Designing a nanobody against a YdhG-like protein

The target is a bacterial YdhG-like domain-containing protein, and the sequence shown may be just one domain of it.

Target: MAERRKTCTVPTTTRAARFRPGKDEQAPKSSTIDDYIASFPEDVQVILKKVRKSIRKVLPKAEEKIKYGMPALMLDERHAVYFAAWKRHIGLYPIYRSDDPIEEALEPYRDAKDTIKFPLNAPIPYALIERIVAHVAKRR

Starting nanobody (VHH): QVQLQESGGGLVQPGGSLRLSCAASGSTFSSNYFGWYRQPPGKQREWVATIFPSGGTIYADSVKGRFAISRDNAKNTVYLQMNDLKPEDTAVYYCNAWSDGAESWGQGTQVTVSS

The two are predicted to dock like this:
Amino acid sequence: MAERRKTCTVPTTTRAARFRPGKDEQAPKSSTIDDYIASFPEDVQVILKKVRKSIRKVLPKAEEKIKYGMPALMLDERHAVYFAAWKRHIGLYPIYRSDDPIEEALEPYRDAKDTIKFPLNAPIPYALIERIVAHVAKRR
Amino acid sequence: QVQLQESGGGLVQPGGSLRLSCAASGSTFSSNYFGWYRQPPGKQREWVATIFPSGGTIYADSVKGRFAISRDNAKNTVYLQMNDLKPEDTAVYYCNAWSDGAESWGQGTQVTVSS
């Protein structure tokens, strides 16, 4: 089975995918957002792919990783937008309260603190997710 | 910044139980996310469980149904109840806290599951 193995200036390797081999970068199967999404029922997978896509639309260069057991799209070395699927909802974290007008739109989805909760039995407002991510990225 | 100290590790037989504690001090406990990680002998540190400020919990597949993470905001303490322990659960267990760009780790506590 042929694999693509290339580096620019040195002898190549064939493992070109998303995870390039570095000394300490041996990713387990469950360490990618693709693997996370694949672990859910198909209807939830469709929703999660759209949530990921909505976030990436705003953050096209963000590093994707799994942190704290959930998908993360990195804003910088220390800050990220996290999302996770629950039995009955999708959570988005951390979305701190602010005086920005977006807060009025967020009110139906607020949970206890810095959490936004979108029920799975209702349409997911992907355009609002884009607005949230833009707001979070700007306030950093 | 949160400072974390784990306790409650020890030697236990397969099928047994242990409860780990993670005492937190420093910044506001109730707004932090907390988690447990473990590092098995000769392996990389791996995620075990997360508890959200809301009280929501998520678990790695390998421990789901056997382990329970909880938090007591009045005592500034996070717990990991480990039931039906297996030799594969042998590891140094680390408590982790994070909030908006700040991340802290405890020193770890050893759990050994052996007959």

The site spans strands and loops of the target. It is rich in aromatic residues, including Y68, Y82, W86, Y93 and Y96, alongside M70 and the basic K67 and R78. Numbering runs sequentially along each chain and follows no antibody scheme.

All structures and outcomes here come from computer predictions of the interface, not from measurement. Each round mutates the binder's parent sequence, the best design so far, and is compared with it.

1. Q: How does predicted binding shift, if at all, with Y33R and W98I together? A: It shifts sharply downward, and the parent stays. Binder Y33 in CDR1 rests on target Y93, while W98 in CDR3 lies against target Y68, M70 and Y82. The variant has no reliable docked position. Losing aromatic surface is a plausible cause, but neither mutation can be blamed individually.

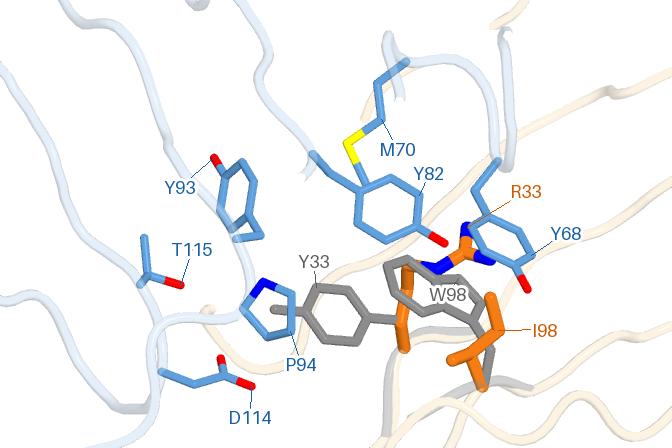
Y33R and W98I, overlaid on the parent's pose near target Y68, M70, Y82 and Y93, with old side chains gray, new ones orange and target residues blue. In every panel, a dashed line is a polar contact in that particular model; only those that persist from model to model count as bonds in the text.

2. Q: Would a variant with F52I and S99F be expected to outcompete the parent for the target? A: Yes, plausibly, and both mutations carry forward. In CDR2, I52 keeps the phenylalanine's contacts with target W86 and Y93 but gives up M70. In CDR3, F99 presses against target Y96, which serine only grazes. The binder resettles, bringing its Y33, T50 and I58 against target P94, Y68 and M70, respectively. Pairing aromatic rings may help, though this round cannot divide the credit.

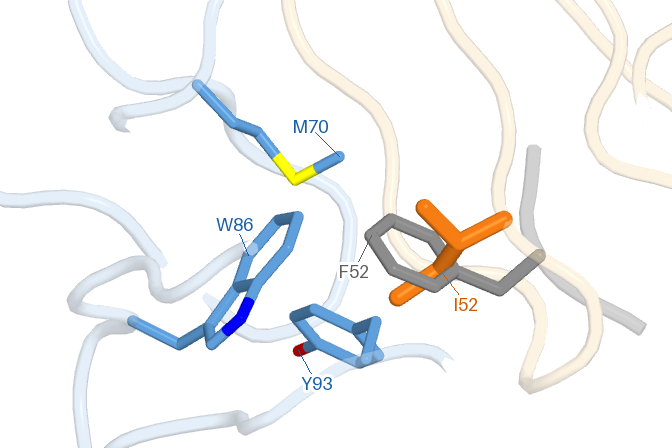
F52I with target M70, W86 and Y93.

3. Q: Is E103K predicted to be beneficial, detrimental or neutral? A: Strongly detrimental, so it is dropped. Both side chains at this CDR3 position hydrogen-bond to target Y68, but lysine puts a positive charge near target K67. Repulsion probably disturbs the fit: the binder moves, and its W98 loses target Y82 and P94.

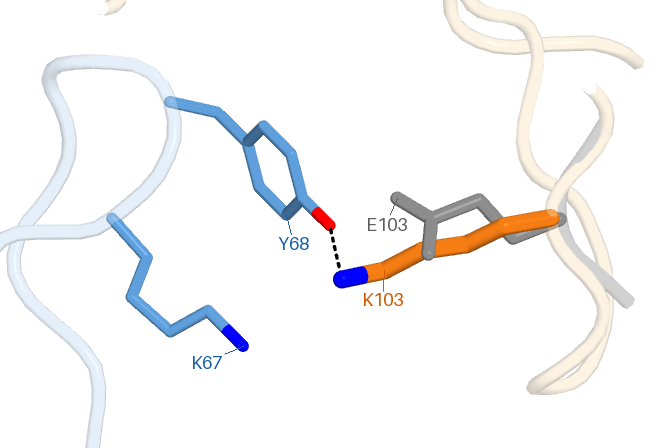
E103K with target K67 and Y68, the parent overlaid on the variant's pose.

4. Q: Relative to the parent, is G101K modelled as a tighter or a looser binder? A: Much looser, and the parent stands. G101 in CDR3 brushes target R78 and H79, whereas lysine brushes only H79. The binder shifts and its framework Y37 meets target Y68, so the contacts alone explain little. The loop may need glycine's small size or backbone freedom.

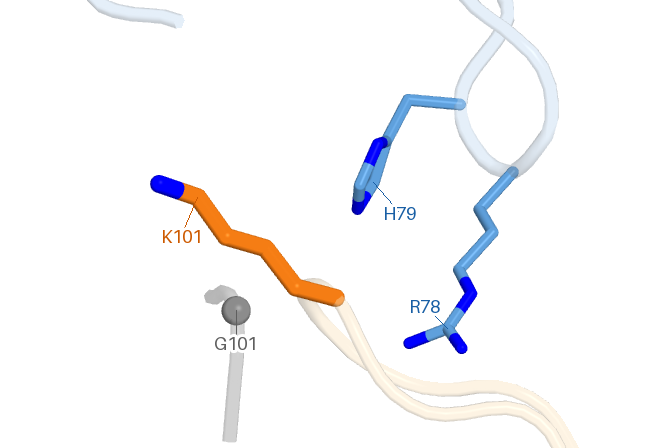
G101K with target R78 and H79.

5. Q: Does D100G strengthen predicted binding? A: No, it weakens it greatly and is discarded. D100 in CDR3 lies against target Y96 and hydrogen-bonds to it through the backbone. In a shifted pose, glycine keeps that bond and adds one to target H79, and binder Y37 reaches target Y68. The packing on Y96 is lost, however. Aspartate's side chain seems to matter, perhaps also by shaping the loop.

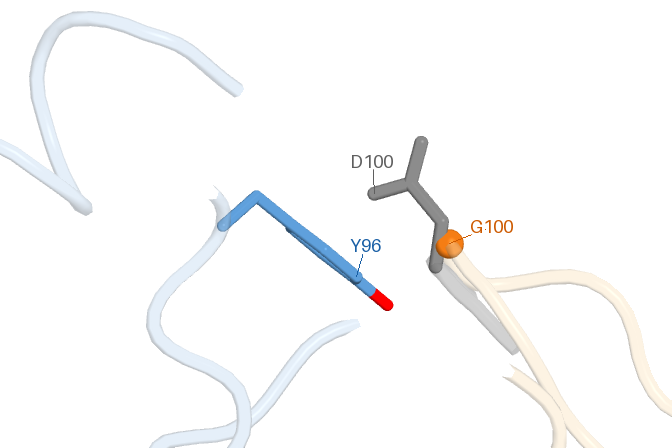
D100G with target Y96, the parent overlaid on the variant's pose.

6. Q: Which way, if any, does computed binding move with Y33I? A: Upward, and this becomes the parent. The CDR1 tyrosine contacts target Y93 and P94, while isoleucine sits against Y68 and Y82. As the binder moves, its Y37 and N96 also settle against target Y68, with N96 adding a hydrogen bond. A more compact hydrophobic side chain probably lets the binder close around that ring.

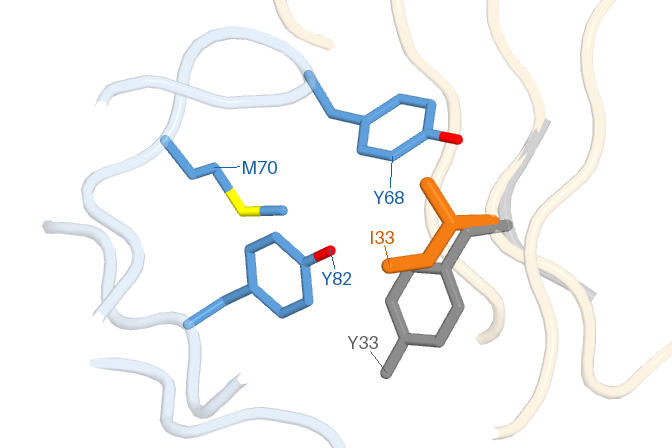
Y33I with target Y68, M70 and Y82, the parent overlaid on the variant's pose.

7. Q: Would G56A be predicted to beat the parent in a contest for the target? A: Yes, plausibly, so it is kept. G56 in CDR2 only skims target K6 and W86, but alanine's methyl group nestles against W86. The pose adjusts, with binder P53 gaining target K113 and binder I52 releasing W86. The methyl likely fills a small gap beside the tryptophan.

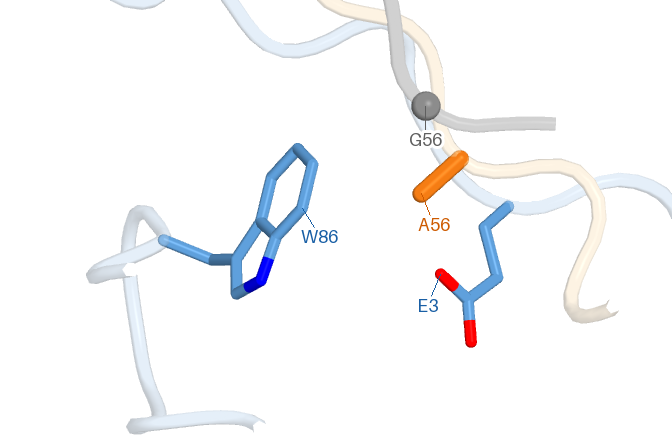
G56A with target E3 and W86.

8. Q: Which label fits the prediction for F99Y with D100T: beneficial, detrimental or neutral? A: Detrimental, by a wide margin, and neither is retained. Both CDR3 positions still lie against target Y96, and residue 100 keeps its backbone hydrogen bonds to target H79 and Y96. The pose moves, but these contacts do not explain the loss. The added hydroxyl at 99, the uncharged branched side chain at 100, or both could be responsible.

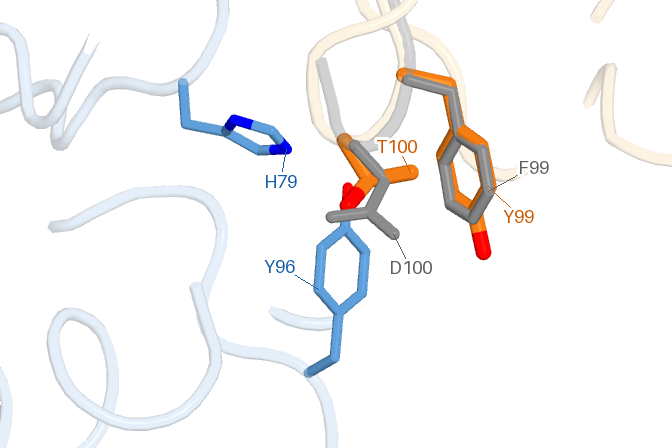
F99Y and D100T with target H79 and Y96.

9. Q: Is S54L expected to bind more tightly or more loosely than the parent? A: Far more loosely, so serine stays. S54 in CDR2 lightly touches target A112, K113 and T115, and with leucine no dependable complex emerges. This fairly polar loop may have no room for a larger, greasy side chain.

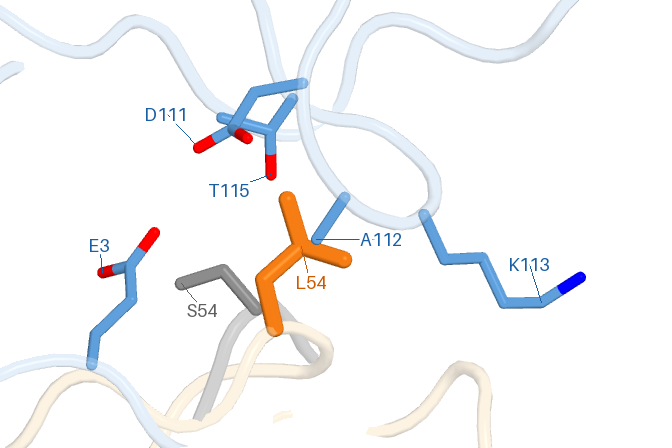
S54L, overlaid on the parent's pose near target A112, K113 and T115.

10. Q: Does F99T make modelled binding stronger? A: No, it gets weaker, and phenylalanine remains. The binder shifts, and this CDR3 position trades packing against target Y96 for a hydrogen bond to it. A broad nonpolar contact appears to be worth more here than a polar bond that must compete with water.

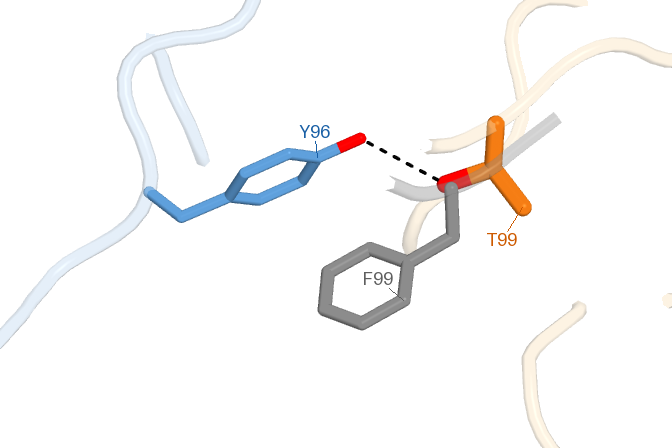
F99T with target Y96.

11. Q: What happens to predicted binding with G35W? A: It falls steeply, leaving the parent unchanged. G35 in CDR1 just reaches target Y68, and the tryptophan variant cannot be placed with confidence. Binder side chains already surround Y68, so a bulky ring probably crowds its pocket.

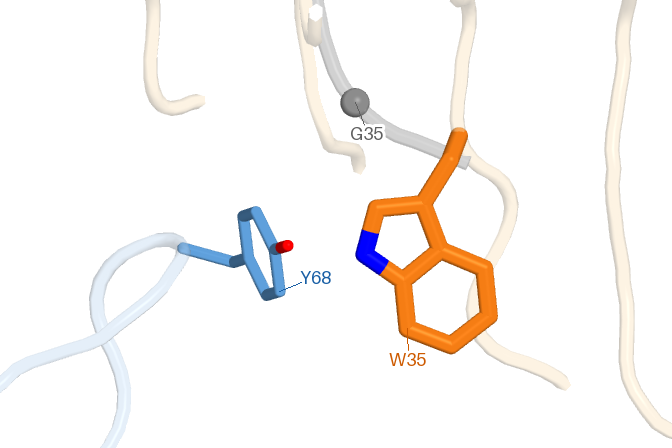
G35W with target Y68.

12. Q: Should we expect I52L to outcompete the parent? A: Yes, plausibly it would, and it becomes the parent. Both side chains at this CDR2 position rest on target Y93, so the contacts do not reveal the reason. Leucine branches farther from the backbone, which may suit the ring better in the adjusted pose.

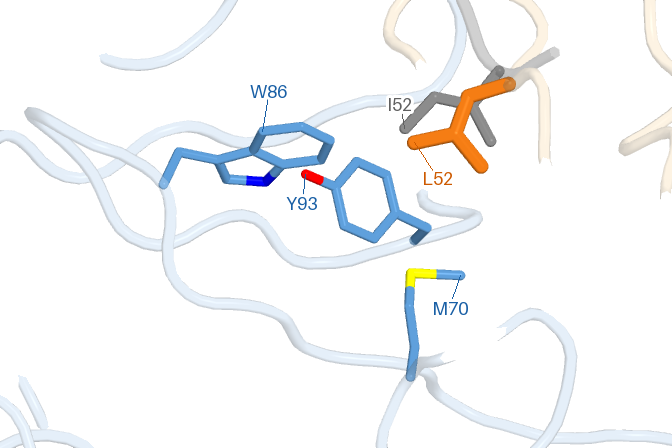
I52L with target M70, W86 and Y93.

13. Q: Would you call the computed effect of G101Y beneficial, detrimental or neutral? A: Heavily detrimental, and it is set aside. Replacing the CDR3 glycine beside target R78 and H79 with tyrosine leaves no trustworthy pose. Tyrosine is uncharged, which suggests that lysine's charge is not the whole problem in round 4.

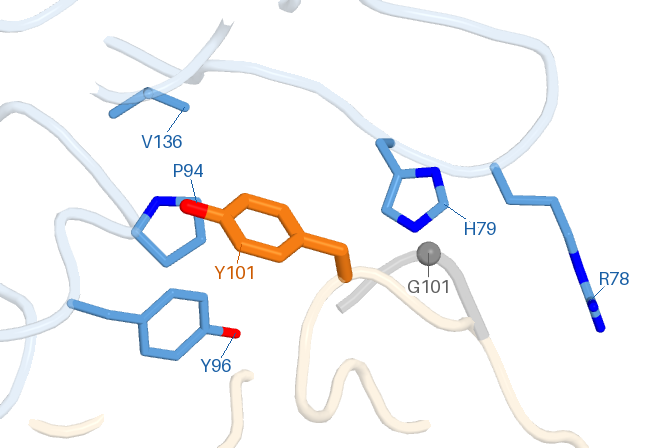
G101Y with target R78, H79, P94 and Y96.

14. Q: Compared with the parent, is predicted binding tighter or looser with G101L? A: Much looser, so glycine stays. Its light contact with target R78 and H79 again gives way to an uncertain complex. Charged, aromatic and aliphatic replacements all fare badly, pointing to limited space or a backbone shape that favors glycine.

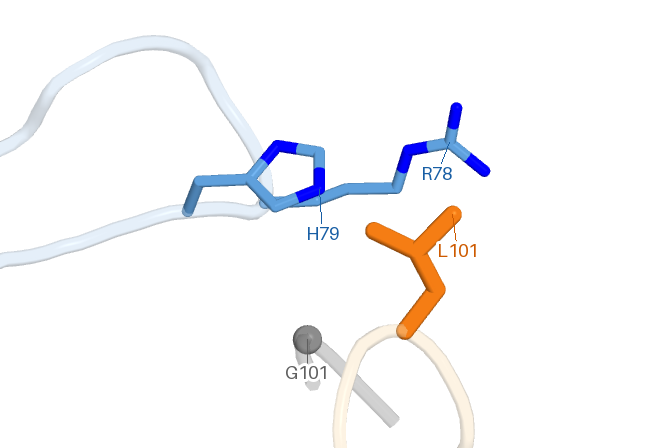
G101L with target R78 and H79.

15. Q: Does T57R improve predicted binding? A: No, it stays about the same, and the parent is retained. The pose moves, but threonine and arginine alike only graze target W86. This CDR2 side chain probably faces mostly toward solvent.

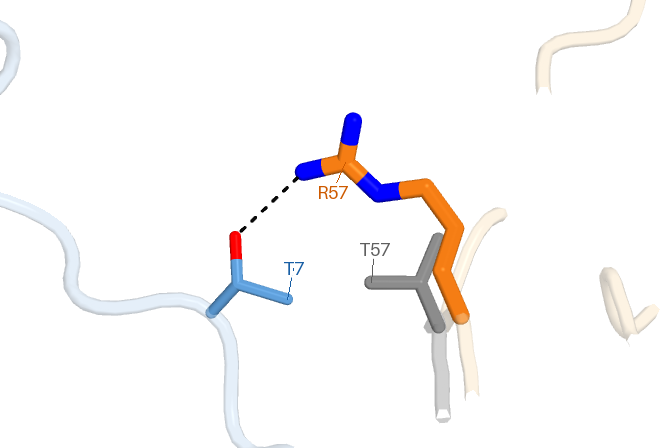
T57R with target T7.

16. Q: How, if at all, does I58V shift modelled binding? A: Far downward, so isoleucine is kept. I58 in CDR2 spans target M70 and W86. Valine, one carbon smaller, holds W86 but loses M70 as the binder moves. The extra reach seems necessary to fill this hydrophobic patch.

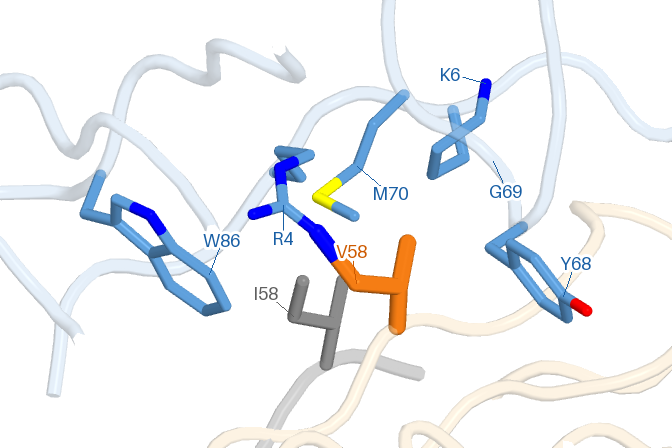
I58V with target Y68, G69, M70 and W86.

17. Q: Would A56F be predicted to win out over the parent? A: No, it would plausibly lose badly, and alanine stays. The CDR2 methyl fits against target W86, whereas phenylalanine yields no convincing docked structure. Together with round 7, this suggests a gap that suits a methyl but is too small for a ring.

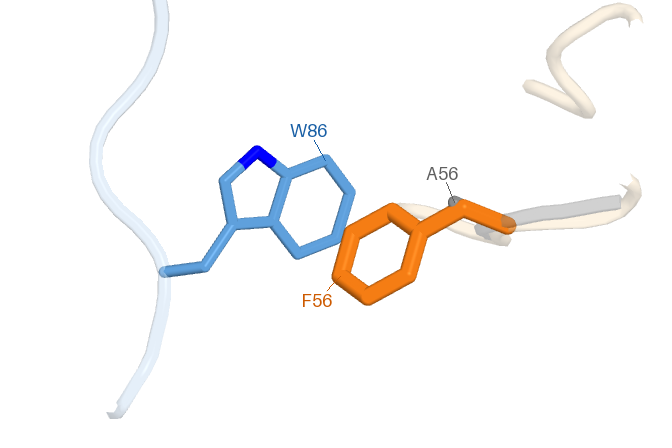
A56F, overlaid on the parent's pose beside target W86.

The best design overall comes from round 12 and carries Y33I, F52L, G56A and S99F. It is predicted to bind far better than the start, with a confidently modelled interface.

Final nanobody: QVQLQESGGGLVQPGGSLRLSCAASGSTFSSNIFGWYRQPPGKQREWVATILPSGATIYADSVKGRFAISRDNAKNTVYLQMNDLKPEDTAVYYCNAWFDGAESWGQGTQVTVSS

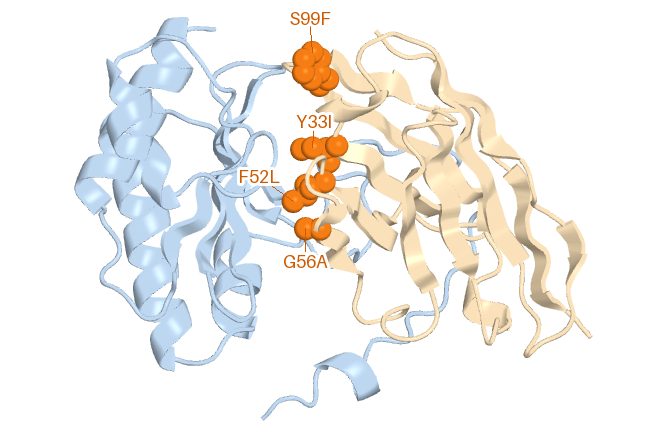
The final complex, with the target pale blue, the binder pale orange and side chains that differ from the start as orange spheres.

What does this target want from a binder? The predictions favor enclosing target Y68 with binder I33, Y37, W47, T50, N96, W98 and E103, combining hydrophobic packing with hydrogen bonds. W98 also reaches target Y82, P94 and the backbone of R78, while the acidic E103 forms a salt bridge with target K67.

In CDR2, they favor closely sized aliphatic side chains: leucine at 52 against target Y93, alanine at 56 against W86, and isoleucine at 58 across M70 and W86. In CDR3, they favor phenylalanine at 99 and aspartate at 100, both against target Y96, followed by glycine at 101.

They disfavor bulky side chains at binder positions 35, 54, 56 and 101, a positive charge at 103, and trimming 58, 99 or 100. Light contact with the target is no guarantee of spare room, so each side chain is best sized to the gap it faces.